# Minibinder design against a Burkholderiales universal stress protein

The target was a universal stress protein from Burkholderiales, or possibly one domain of it.

Target sequence: MFEHILVPIDGSSTARQAIDKTLVIAEKFKSTVTLIYVIDPYAFTGVGTDFSYGQAEYLSAATAEAEGAISAATRIFEEHAIPVKGSVVEGPTVYRSILDTAEAINADLVIMGSHGRRGLEKLVLGSVTAQVLSHAHLSVLVVRD

Starting binder: EEEEEEEEEEIEGVTIIFYPDYLKIPLSDDDYLMAKLDDDDPYFKGLLEELVAAAKALKEAAQ

Folding the sequences together gives this model.
């Protein structure tokens, strides 16, 4: 029984598709939903100042974007009366942060996007999704964007 | 090139493709459910039933 669903959100167009599939599953199985937005603190490459004012500005903007995405998704689940909570986390290894969160909440299912390109007739998994699939010990629903 | 045999089974109208280390359940379009095969997991049969139920719910919602 899928009691706890983890939905990683990365600000891509896949997020809405993943939310829609999560709604179906959560309503059917009466699941609780946890949303996370993982920020890679090392994605900023301006290391010359070390301080990192560039780093702080990057993290501030990324955090604001993440909080907005989490808030919008949370509202959708709340409108469907699905128990939901969301958070923004920093993790230098995104797939590891996803899997560590899944373990911490005892999740039964991860729902995430594939980053495929429809027009190319070929499904190319994003590196995060591929790493999650390679290391997961729970079910994963992969949603095409 | 190794054995690339994949086995298809159908349970309650849901197609399941078994690979050596995982199973895949194709859904509408290019969406799919995937789970690792763990022969040592005593709950694997119950997991398969739950995956089929989830696939059916998603298929019904896509109509």

All structures and effects on binding described here were computed, not measured.

Round 1. L33E replaced a leucine in the binder's fourth strand that lay against target L141. The predicted annotation was strongly affinity-reducing. The variant could not be placed on the target with confidence, so its contacts were unknown. Burying a charge against a hydrophobic residue was probably costly.

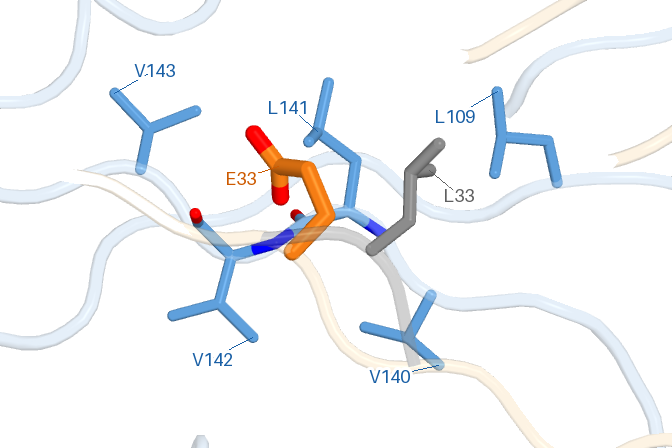
L33E laid onto the earlier pose near target L109 and V140 to V143, with the old side chain gray, the new one orange and target residues blue. Throughout, dashed lines are the polar contacts of just the one model drawn; some don't hold up in repeat predictions, and the text doesn't count them.

Round 2. Y32F removed the hydroxyl from a strand residue that touched target V142 and shared a backbone hydrogen bond with it. With this substitution, binding was expected to strengthen, and it was carried forward. F32 kept both interactions and also reached target L133. A wholly nonpolar ring probably suited this hydrophobic patch better.

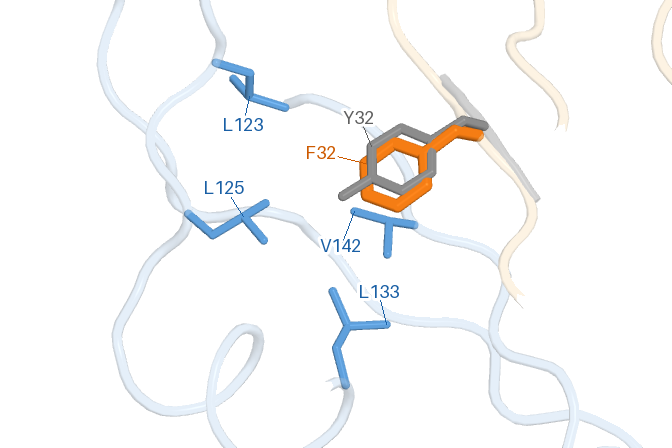
Y32F with target L123, L125, L133 and V142.

Round 3. D29G removed a loop side chain at a position that only grazed target R144. The variant was predicted to bind as well as the best design so far and was not kept. Glycine stayed just as marginal, suggesting that the acid had contributed little.

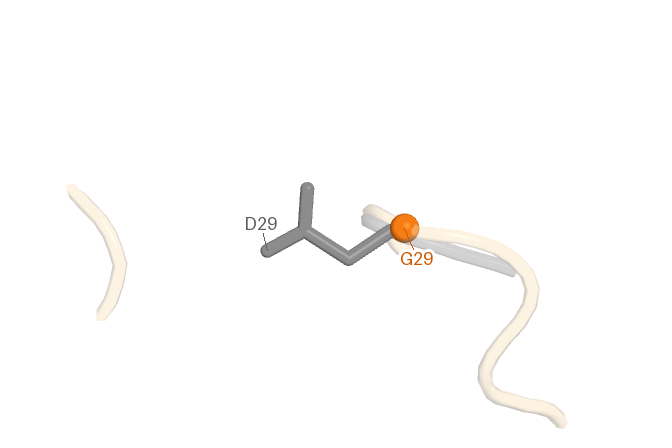
D29G, with no target residue close enough to show.

Round 4. A54I enlarged a helix residue resting on target F2 and F29. The computed annotation was affinity-reducing, and alanine stayed. I54 added target I25 to its contacts, but binder L51 lost target F2. The branched side chain may have propped the helix away from the surface.

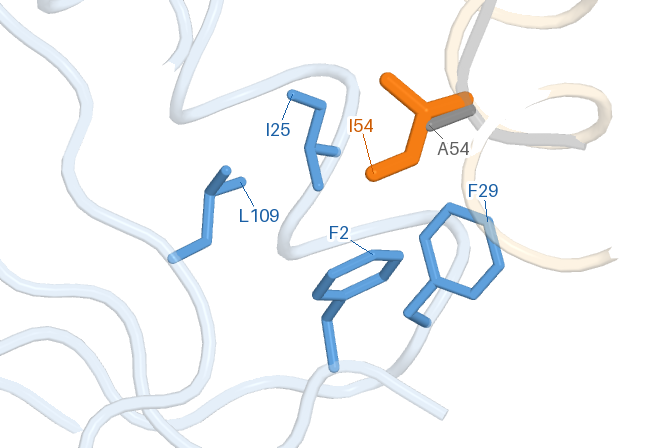
A54I with target F2, I25, F29 and L109.

Round 5. L33F+M34F changed two strand residues: L33 touched target L141, while M34 touched target L133 and made a backbone hydrogen bond with V140. With both applied, binding was expected to tighten, and the pair was kept. The old interactions persisted, and F33 also reached target L109. The rings plausibly covered more hydrophobic surface, though this round could not apportion the gain.

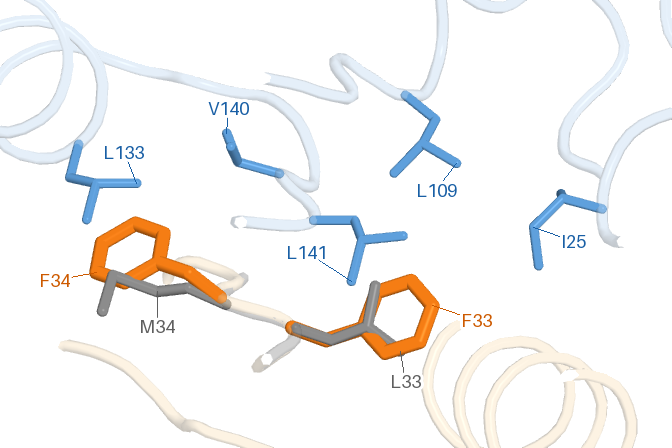
L33F+M34F with target I25, L109, L133, V140 and L141.

Round 6. E50I replaced a helix glutamate that touched target M1 and F2 and hydrogen-bonded to the M1 backbone. The variant was modelled as binding about as well as the best design so far and was set aside. I50 gave up the hydrogen bond but added target F29, perhaps an even trade.

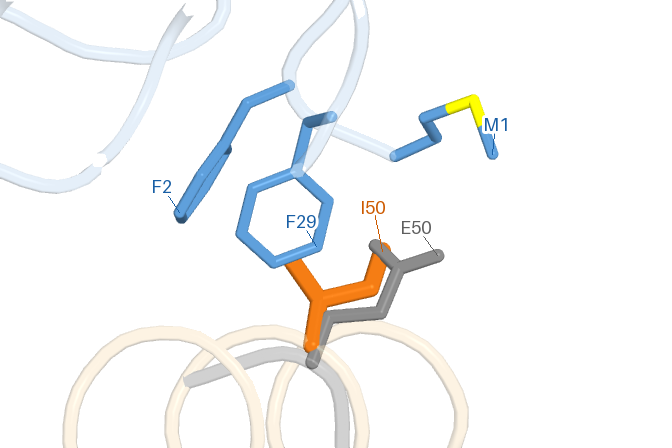
E50I with target M1, F2 and F29.

Round 7. L51F put a ring in place of a helix leucine that leaned on target F2. The predicted annotation was strongly affinity-reducing, so leucine remained. F51 touched target F2 and S139, while binder F32 lost a contact it had by then formed with target L125. The ring may have been too bulky, disturbing the strand's fit.

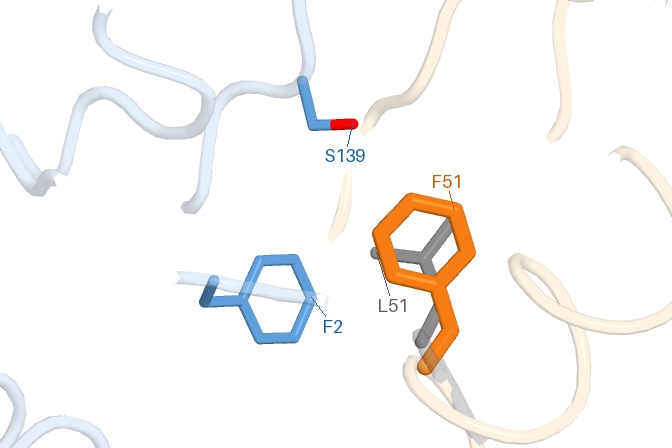
L51F with target F2 and S139.

Round 8. F32I replaced the ring that lay against target L125, L133 and V142 and whose backbone paired with V142. With this change, binding was expected to weaken sharply, and it was rejected. I32 kept the backbone hydrogen bond but lost all three side-chain contacts, a loss evidently not offset by binder E50 reaching target F29. Isoleucine was probably too short to span the patch.

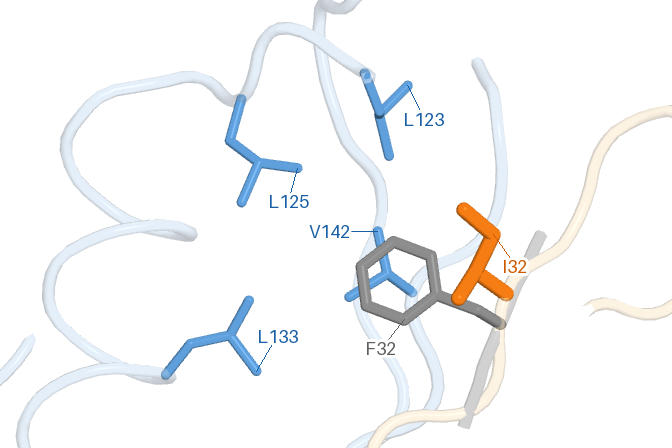
F32I with target L123, L125, L133 and V142.

Round 9. L27I+D31P altered a loop leucine that brushed target L141 and a strand aspartate that formed a salt bridge with target K21, touched V143 and hydrogen-bonded to the R144 backbone. The variant was predicted to be a far worse binder than the best design so far and was dropped. I27 had no stable contact, P31 touched only K21, and binder F32 lost target L125 and L133. Proline, with its constrained backbone and missing amide hydrogen, may have distorted the strand, but neither substitution was tested alone.

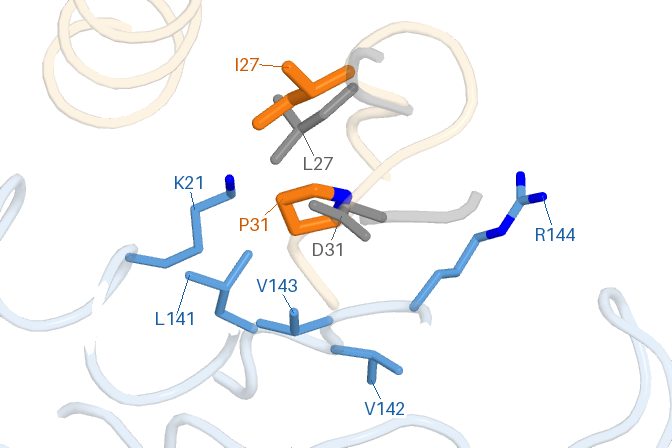
L27I+D31P with target K21 and L141 to R144.

Round 10. F34L shrank the strand residue that touched target L133 and paired with the V140 backbone. The computed annotation was affinity-reducing, and phenylalanine stayed. L34 kept both interactions, but binder F32 lost target L125. The larger ring may have helped seat the strand, which supported a role for F34 in round 5.

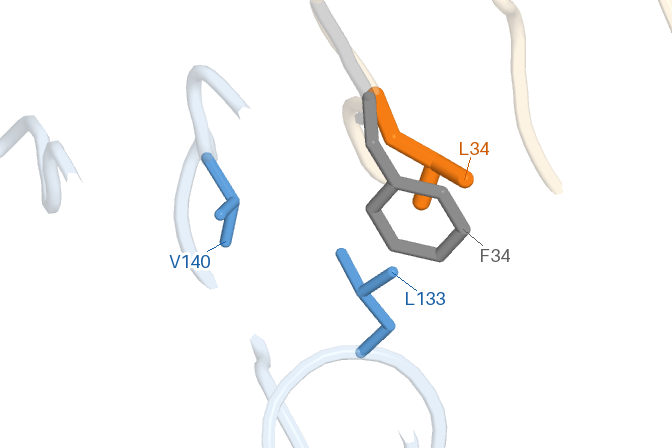
F34L with target L133 and V140.

Round 11. A62L lengthened a residue near the end of the helix that had no stable target contact. Binding was expected to strengthen, and this became the best design so far. L62 settled against target K21, V24 and I25, and the pose shifted. Binder Y22 reached target L133, while D29 and D30 gained backbone hydrogen bonds to target R144. D30 stopped packing against R144, and D31 lost its links to target V143 and R144. Leucine probably anchored the helix on unused nonpolar surface, though the rearrangement may also have contributed.

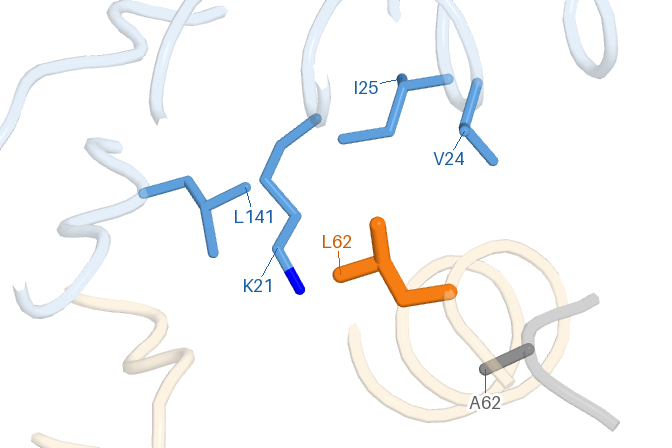
A62L with target K21, V24, I25 and L141, the old binder laid onto the new pose.

Round 12. K45E reversed the charge of a helix residue with no lasting target contact. The variant was predicted to match the best design so far and was not adopted. E45 also stayed clear of the target, which probably explained the tolerance. New contacts of binder K36 with target H137 and binder A54 with target F2 brought no evident benefit.

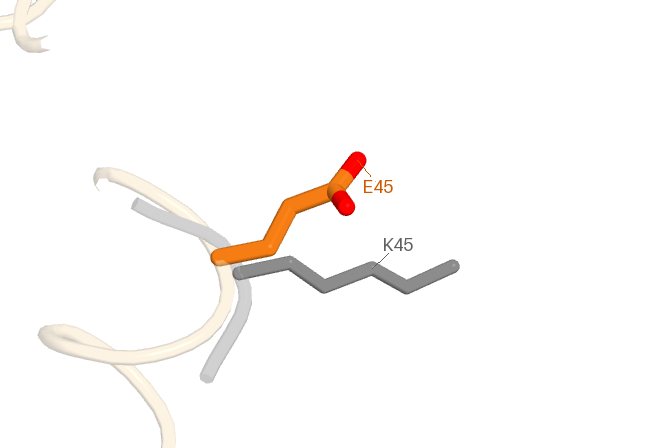
K45E, with no target residue within drawing range.

Round 13. E2P changed a loop residue at the binder's N-terminus that did not engage the target. The predicted annotation was affinity-neutral, and glutamate was retained. P2 made no stable contact either, so its rigidity presumably mattered little.

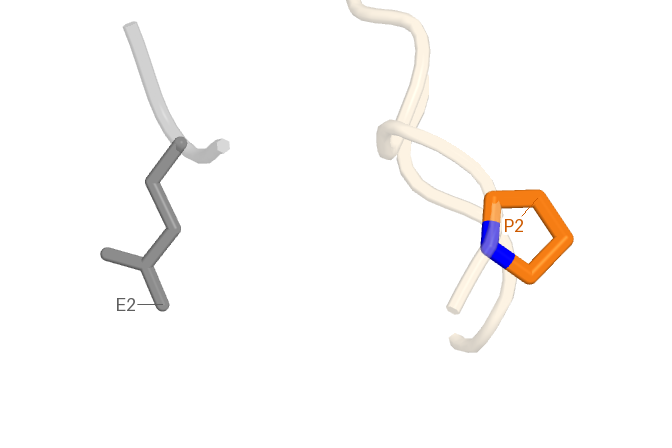
E2P, the old binder laid onto the new pose, with no target residue near enough to draw.

Round 14. E2V put a hydrophobic side chain at the same non-contacting position. Binding was expected to persist essentially unchanged, and the substitution was not kept. V2 also stayed off the target, suggesting that this position lay outside the interface.

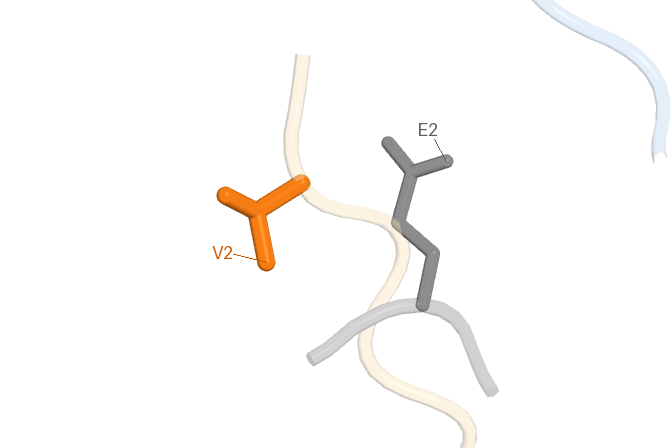
E2V, the old binder laid onto the new pose, with no nearby target residue to show.

Round 15. D31V+D39R replaced the strand aspartate salt-bridged to target K21 and a loop aspartate with no stable contact. The variant was modelled as binding on a par with the best design so far and was left aside. V31 touched target K21 and L141, while R39 stayed unengaged. Binder D30 switched its salt bridge from target R144 to K21, F33 regained target L141, K36 reached target H137, and Y22 lost target L133. These exchanges may have balanced out.

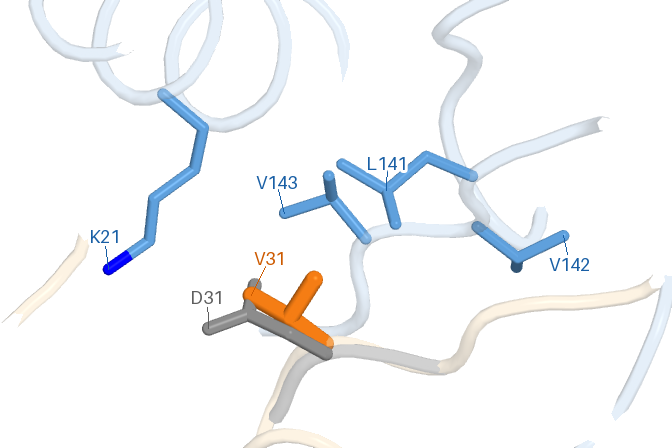
D31V with target K21 and L141 to V143.

Round 16. D21L replaced a binder loop aspartate that skimmed target S134. The computed annotation was affinity-neutral, so aspartate stayed. L21 rested against S134, and binder F34 reached target L123. A small polar serine probably offered leucine little hydrophobic surface to bury.

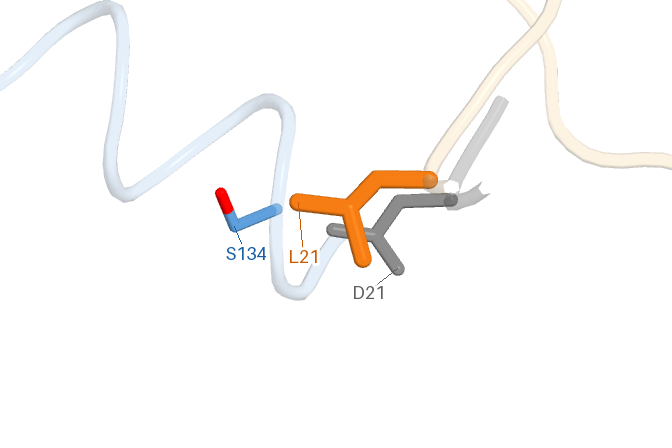
D21L with target S134.

Round 17. K24H changed a lysine in the binder's third strand that made glancing contact with target L123. Binding was expected to weaken, and lysine was kept. H24 had no stable target contact, while binder A54 gained target F2. These small contact changes did not clearly explain the result.

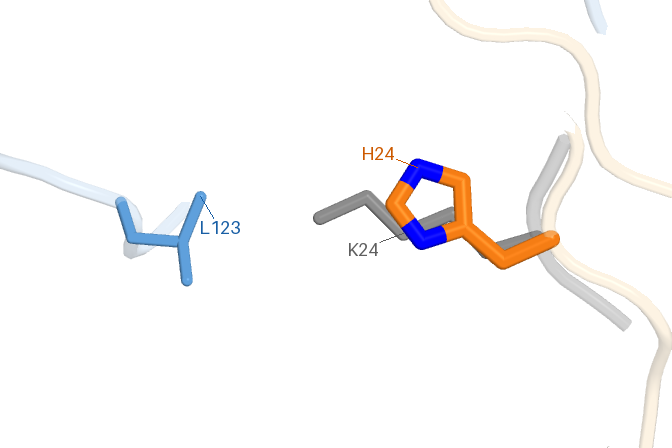
K24H with target L123.

The best design overall came from round 11 and carried Y32F+L33F+M34F+A62L. It was predicted to bind far better than the starting design, with a confidently modelled interface.

Final binder: EEEEEEEEEEIEGVTIIFYPDYLKIPLSDDDFFFAKLDDDDPYFKGLLEELVAAAKALKEALQ

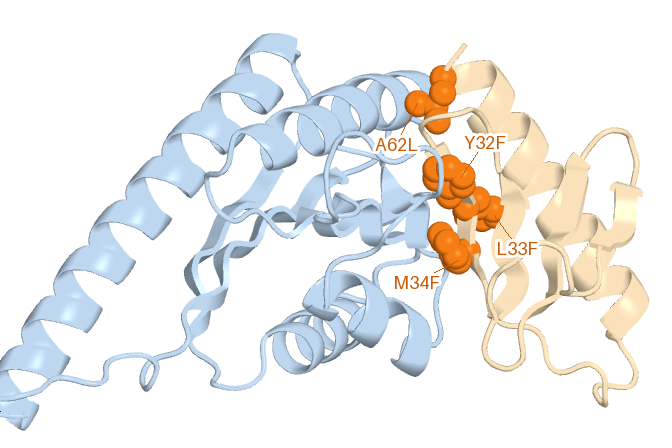
The final complex, with the target pale blue, the binder pale orange and side chains that differ from the start as orange spheres.

The predictions favored a binder strand paired with the target's, through backbone hydrogen bonds from binder 32 to target V142 and binder 34 to target V140, with phenylalanine at 32, 33 and 34. In the final model, F32 touched target L123 and R144, F33 touched target S139, and F34 touched target L133 and V142. The evidence for phenylalanine was clearest at 32 and 34, where aliphatic replacements fared worse. At 33 it was never tested alone, but glutamate was strongly disfavored.

The helix supplied a second, largely nonpolar surface. The models favored leucine at binder 62 against target K21, V24 and I25, alongside binder A57, L58 and A61 covering target M1, F2, I25, K28 and F29. Salt bridges lined the edges, from binder E3, D30 and D31 to target K122, R144 and K21 respectively, although the one from D31 appeared replaceable.

The predictions argued against extra bulk at binder 51 and 54, histidine at 24, and proline at 31, the last seen only together with L27I. The changes tried at binder 2, 21, 29, 45 and 50 made little predicted difference. Added size was favored where hydrophobic target surface lay open, and disfavored where the fit already appeared snug.